Side-chain requirements of a minibinder against a sporulation protein

The target is a sporulation protein from Bacilli, or possibly one domain of it. Its site is a largely helical surface where nonpolar side chains lie among charged and polar ones.

Target sequence: MCIIDHTLDYLRESLANYQENEMCQQIINKLQAKTYAGEGEFVKDLEDGEMTYLHDVLENELDYAKNVQYDQRVKELTEVFELLF

The starting design is a 74-residue minibinder: SAALSGPLAGLANLRRMALAFLFLNRSEREHPGMSDEERTEAFRRMLIREGYSPEEITLRVAAFREAIASKRAQ

A model of the two together, with the target as the first chain:
């Protein structure tokens, strides 16, 4: 039984914002061409240019996500603090 | 927290895997006689030089070992 890997589904969603880029299209084509058992097997299937592109895209996406999560956590802690005083 | 959870943790691991494979591929091209143990130490020293936190170095070294295991599997 294959383990369903939701990470690659989320990657596909993140890459949708970059569909005009040729490297992005090459990576999406590989994701669509076969089922990978895990992230390592997917990344191993990439060429170095695609690996570089993937790294750069994910750096941007993760920096954005961290900022959103940080802002949400600050709002939640502020609400708790206000309840105590 | 600064820690990512759920699908974002998976994307963070993908980023770590991408760097790991890039370094491993370059290392094999430039230093074909180096052992995997030596490559792992070289990778760790690079992360230290680049200023990564100890926690992130631990995660990235683990990803490097996974990349090695993946390349050595048949």
């Amino acid at each position: 039984m294959c383990i369903i890997d939701h990470t690659l589904d989320y990657l596909r969603e993140s890459l949708a914002n970059y569909q005009e880029n040729e490297m992005c299209q090459q990576i999406i084509n590989k994701l669509q061409a076969k089922t990978y058992a895990g992230e390592g097997e997917f990344v191993k299937d990439l060429e170095d240019g695609e690996m570089t592109y993937l790294h750069d895209v994910l750096e941007n996406e993760l920096d954005y996500a961290k900022n959103v999560q940080y802002d949400q956590r600050v709002k939640e802690l502020t609400e708790v603090f206000e309840l105590l005083f | 927290s600064a820690a990512l959870s759920g699908p974002l943790a998976g994307l963070a691991n993908l980023r770590r895997m991408a760097l790991a494979f890039l370094f491993l591929n370059r290392s094999e091209r430039e230093h074909p006689g180096m052992s995997d143990e030596e490559r792992t130490e070289a990778f760790r020293r690079m992360l230290i030089r680049e200023g990564y936190s100890p926690e992130e170095i631990t995660l990235r070294v683990a990803a490097f070992r996974e990349a090695i295991a993946s390349k050595r599997a048949q």

All structures and effects on binding described here are computed, and none is measured in a laboratory. Each variant is made from the running best, initially the starting design, and compared with it.

The first variant combines S1T, at a loop residue with no steady target contact, and L11N, at a first-helix leucine resting on target Y10, L11 and L58. Introducing both greatly decreases predicted affinity. The binder can no longer be placed reliably, plausibly because asparagine suits that nonpolar patch poorly, although the substitutions are not separated.

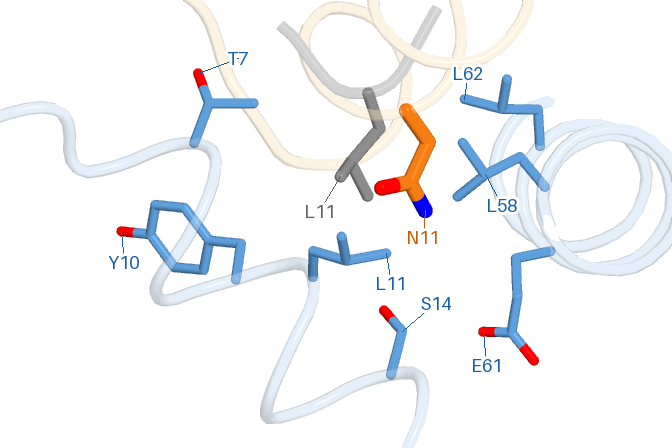
L11N is overlaid on the starting pose near target Y10, L11 and L58, with the old side chain gray, the new one orange and target residues blue. These views use one predicted model apiece and draw its polar contacts as dashes; some don't hold up in repeat predictions, and the text doesn't count them.

F21R replaces a first-helix ring lying against target G40, V43, K44 and M51. The calculations indicate that it strongly disfavors complex formation. No dependable pose emerges, and arginine probably sacrifices nonpolar packing while bringing positive charge near target K44.

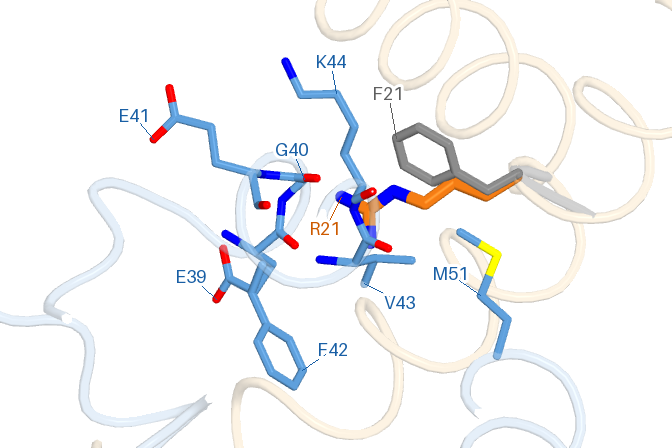
F21R is overlaid on the starting pose near target V43, K44 and M51.

L11I exchanges the leucine facing target Y10, L11 and L58 for its isomer. With it, the modelled binder appears to bind far less tightly. Its placement becomes uncertain. Isoleucine is similarly hydrophobic but branches nearer the backbone, so shape seems to matter here.

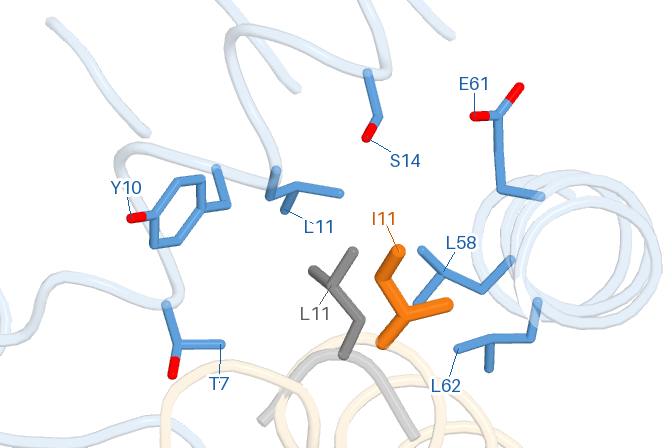
L11I is overlaid on the starting pose near target Y10, L11 and L58.

R15A shortens a first-helix arginine that touches target H55, L58, E59 and L62 and lies near the like-charged K66. The predicted outcome for binding is an improvement, and this variant becomes the running best. A15 touches only target L58, while binder R60 gains a salt bridge to target E59. Relief of crowding, perhaps also of repulsion, is the likely reason.

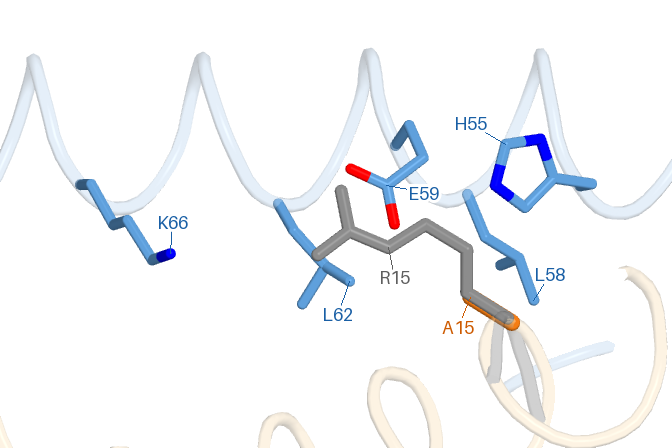
R15A is shown with target H55, L58, E59, L62 and K66.

A15L enlarges that alanine, which sits against target L58. Relative to the running best, it greatly weakens the computed association. Leucine reaches target H55, L58, E59 and L62, but binder A12 loses target L62, binder L14 loses target L58, and the R60 salt bridge disappears. Even uncharged bulk here seems to hold neighboring residues off the target.

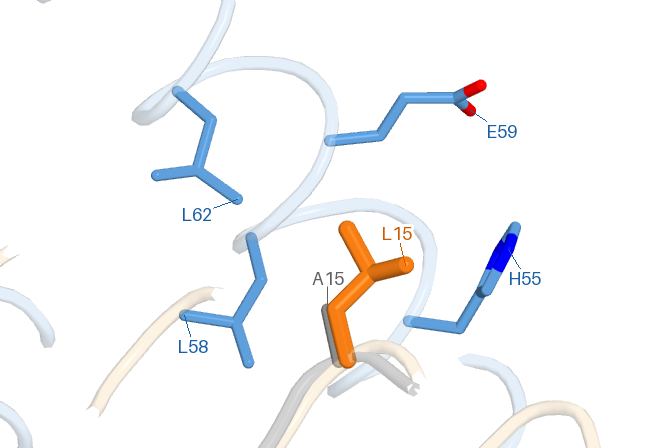
A15L is shown with target H55, L58, E59 and L62.

A18L alters a first-helix alanine touching target H55, and the accompanying A63V a third-helix residue without lasting contact. Introducing the pair increases predicted affinity, and both are carried forward. L18 reaches target V43, M51, L54 and H55, while V63 stays uninvolved. Binder M17 gains target E39, though binder L8 and L14 shed some contacts. Filling a nonpolar hollow may explain the gain, but this variant alone cannot assign credit.

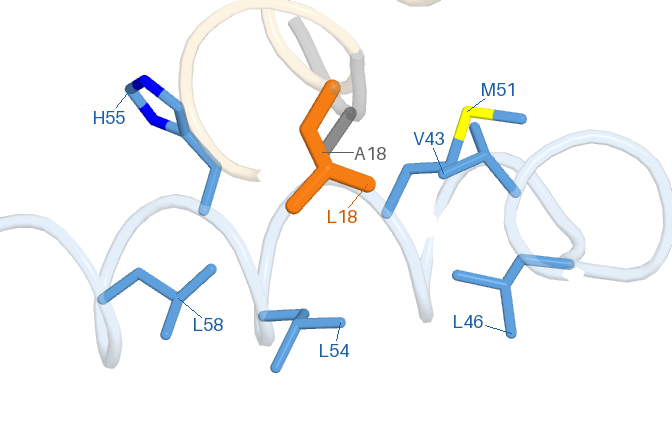
A18L is shown with target V43, M51, L54 and H55.

L11F and L14R replace first-helix leucines that both contact target L11 and L58, with L14 also meeting target E39. The calculations indicate that the pair strongly disfavors complex formation. The binder adopts a different pose in which neither new residue holds a contact, suggesting that the patch cannot accommodate the added bulk and charge.

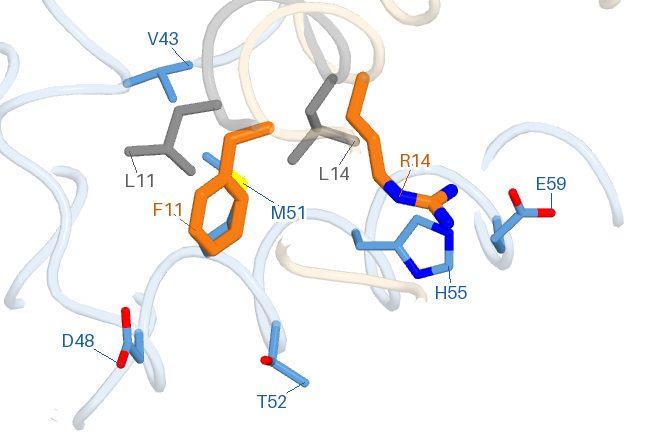
L11F and L14R are shown with target V43, M51 and H55, the earlier binder superimposed on the variant.

L11E changes the leucine on target L11 and L58, while L18I changes the one on target V43, M51, L54 and H55. With both, the modelled binder appears to bind much less tightly. No reliable arrangement is found, and the cost of burying a carboxylate is a plausible cause.

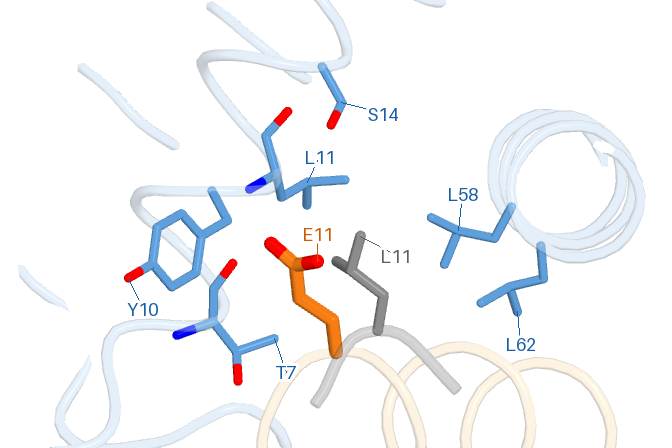
L11E is overlaid on the earlier pose near target Y10, L11 and L58.

L22Q puts an amide in place of a first-helix leucine lying on target D48 and M51. The expected outcome for binding is a decline. Glutamine keeps M51 and hydrogen-bonds to target T52, but binder L19 loses target H55 and binder N25 loses its hydrogen bond to D48. The new bond apparently does not repay these losses.

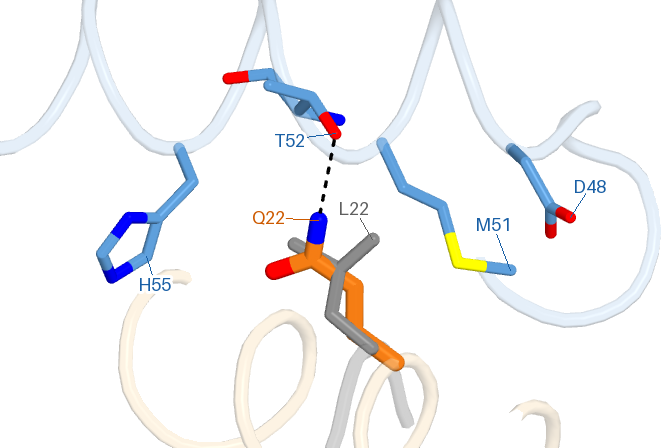
L22Q is shown with target D48, M51, T52 and H55.

L18I, in the hollow formed by target V43, M51, L54 and H55, is next paired with L19F, at a leucine touching H55. Relative to the running best, the computed association hardly changes, and neither is kept. Both new residues retain their predecessors' partners, suggesting some freedom in nonpolar shape here.

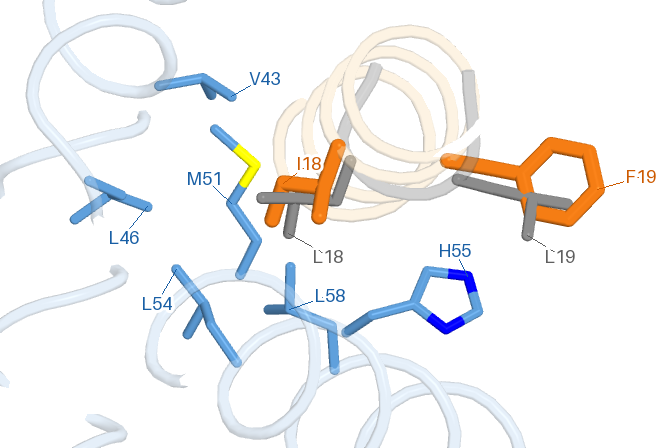
L18I and L19F are shown with target V43, M51, L54 and H55.

M17R and N25Y replace first-helix residues that respectively touch target E39 and hydrogen-bond to target D48. Introducing them sharply decreases predicted affinity. R17 forms a salt bridge with E39 and Y25 meets target G40, V43 and K44, but the pose shifts, and binder P7 and L11 lose their packing. The new interactions seem to come at the expense of more valuable ones.

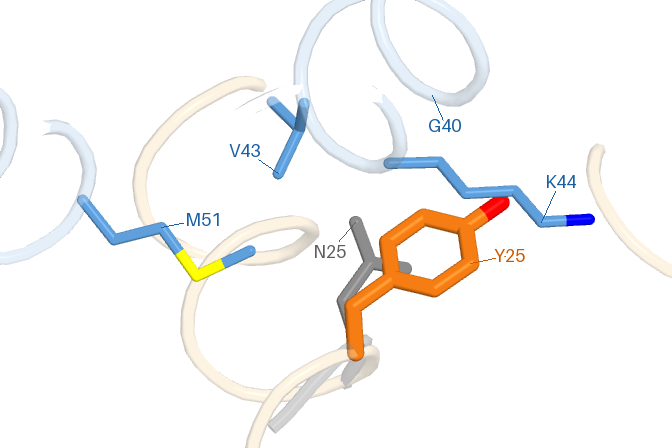
N25Y is shown with target G40, V43 and K44, the earlier binder superimposed on the variant.

R29K conserves the charge of a first-helix residue salt-bridged to target D48. The calculations indicate that it is roughly neutral toward complex formation, and R29 stays. Lysine makes no persistent contact, so the bridge probably contributes little.

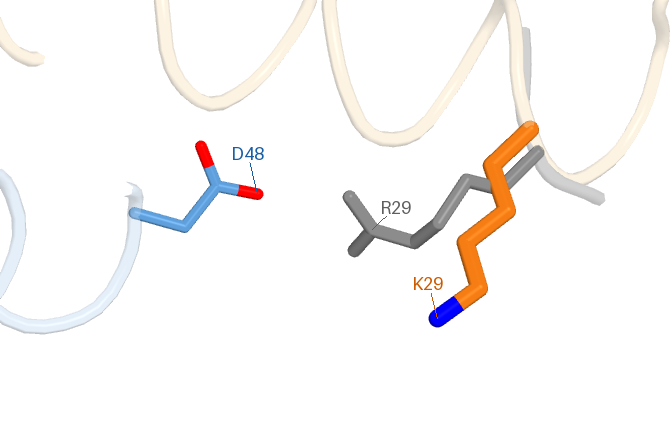
R29K is shown with target D48.

R60T replaces a third-helix arginine that now only grazes target E59. With it, the modelled binder appears to bind far less tightly. It has no trustworthy pose, a result that so marginal a contact does not explain.

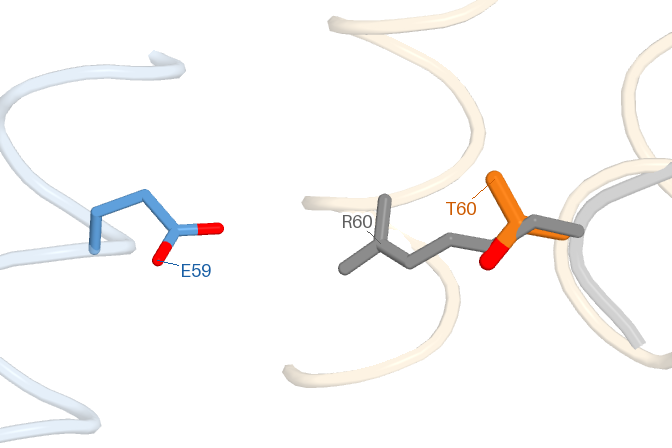
R60T is overlaid on the earlier pose near target E59.

L18A removes the leucine contacting target V43, M51, L54 and H55 while leaving binder V63 in place. The predicted outcome for binding is a decline. Alanine reaches only H55, although binder L8 and L14 recover earlier contacts. This isolates position 18 and supports the inference that filling the hollow drives the earlier gain.

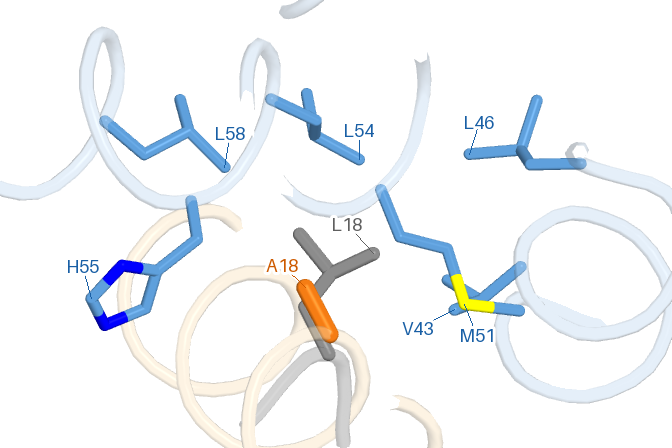
L18A is shown with target V43, M51, L54 and H55.

L14D, at the leucine against target L11, E39 and L58, is combined with L18I in the neighboring hollow. Relative to the running best, the pair greatly weakens the computed association. The binder's position is unresolved. Because L18I is tolerated alongside L19F, suspicion falls on aspartate, which would bring negative charge beside target leucines and E39.

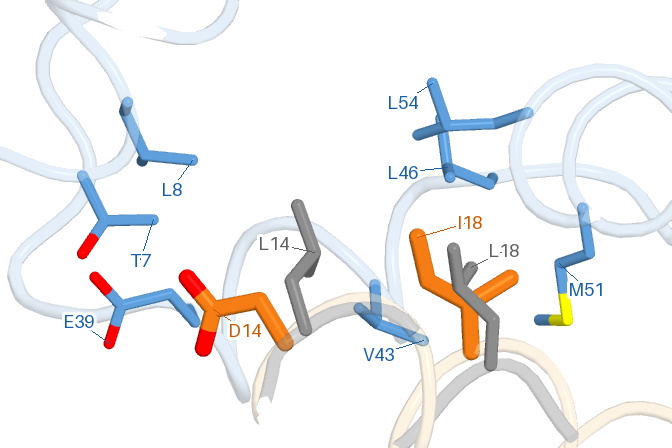
L14D and L18I are overlaid on the earlier pose near target E39, V43 and M51.

P7D and G10R alter the first helix where proline rests on target Y10 and glycine brushes target T7. Introducing both greatly decreases predicted affinity. D7 still meets Y10 and R10 lies against T7, so the contacts leave the loss unexplained.

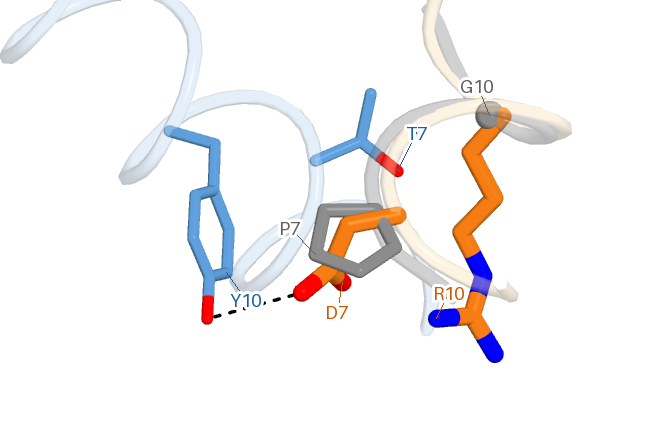
P7D and G10R are shown with target T7 and Y10.

A3P and L4Q lie in the binder's opening loop, where alanine skims target Q69 and leucine has no regular partner. The calculations indicate that they are about neutral toward complex formation, and neither is retained. Neither new residue engages the target steadily, consistent with a peripheral role for this loop.

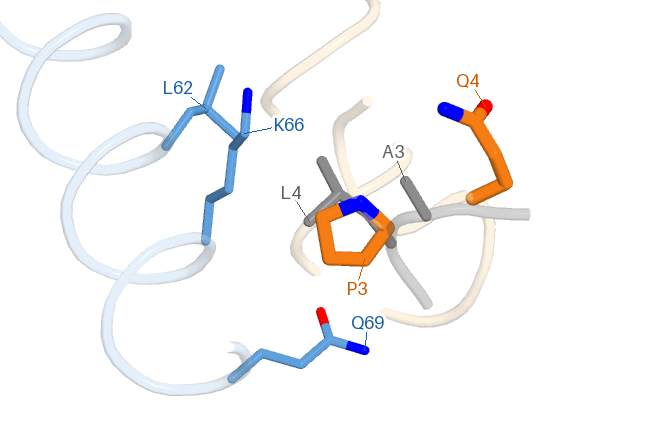
A3P and L4Q are shown with target L62, K66 and Q69.

L4M changes the same loop leucine, and L14Y the leucine on target L11, E39 and L58. With both, the modelled binder appears to bind much less tightly. M4 only grazes target L62 and Q69. Y14 meets target T7, E39, F42 and V43, and binder M17 loses E39. The ring may be too large to sit against the target leucines.

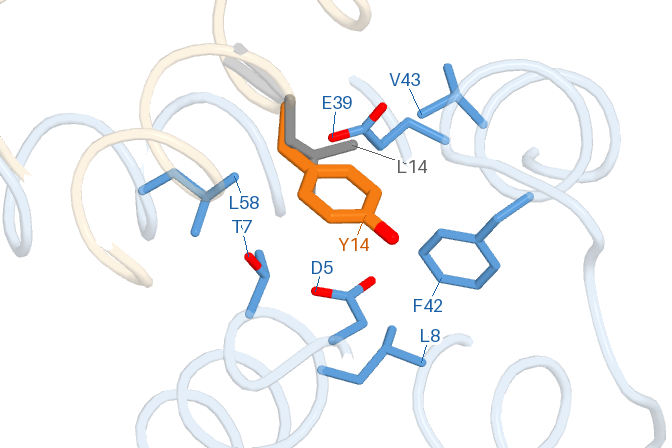
L14Y is shown with target T7, E39, F42 and V43.

R60N and S70V alter third-helix residues that respectively brush target E59 and hydrogen-bond to target K44. Relative to the running best, the computed association is essentially unaltered, and neither is adopted. N60 has no stable contact, while V70 lies against target G40, E41 and K44. Arginine therefore seems dispensable at position 60, unless valine compensates for its loss.

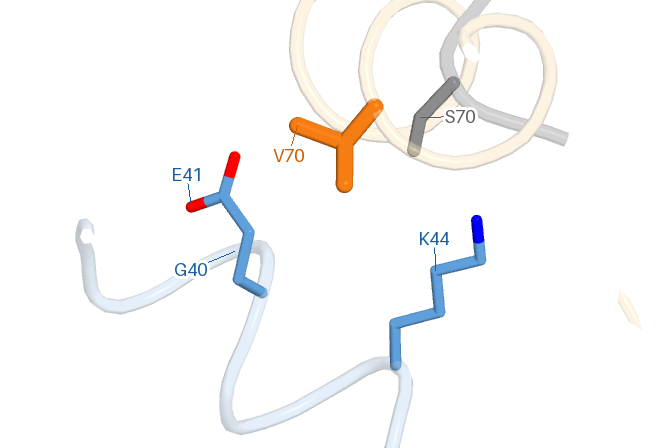
S70V is shown with target G40, E41 and K44.

The best design overall carries R15A, A18L and A63V, has a confidently modelled interface, and is predicted to bind far better than the starting design.

Final sequence: SAALSGPLAGLANLARMLLAFLFLNRSEREHPGMSDEERTEAFRRMLIREGYSPEEITLRVAVFREAIASKRAQ

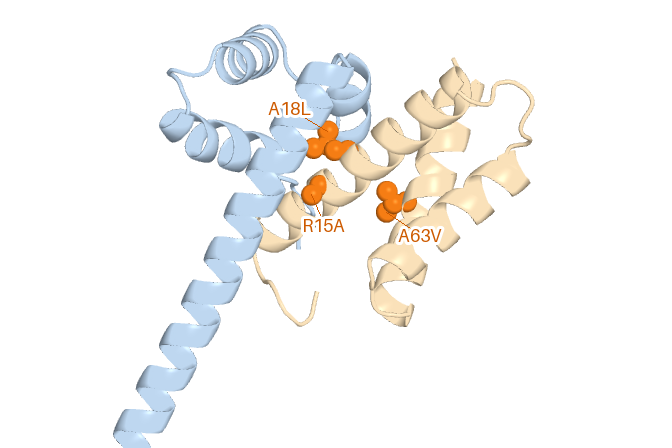
The final complex is shown with the target pale blue, the binder pale orange, and the side chains from R15A, A18L and A63V as orange spheres.

The predictions favor a binder that presents a nonpolar face along its first helix. They prefer leucine at binder positions 11 and 14, against target L11 and L58, although position 14 is changed only in pairs. They also favor a small residue at 15, a larger aliphatic one at 18 to fill the hollow of target V43, M51, L54 and H55, and phenylalanine at 21 and leucine at 22 beside target M51. The binder's opening loop, position 19 and the polar contacts at 29 and 70 appear more tolerant.

The predictions disfavor charged or polar side chains on that nonpolar face, isoleucine at 11, bulk at 15 and probably at 14, and new polar bonds gained at the cost of existing packing. R60T and the pairing of P7D with G10R are also disfavored, for reasons the contacts do not reveal.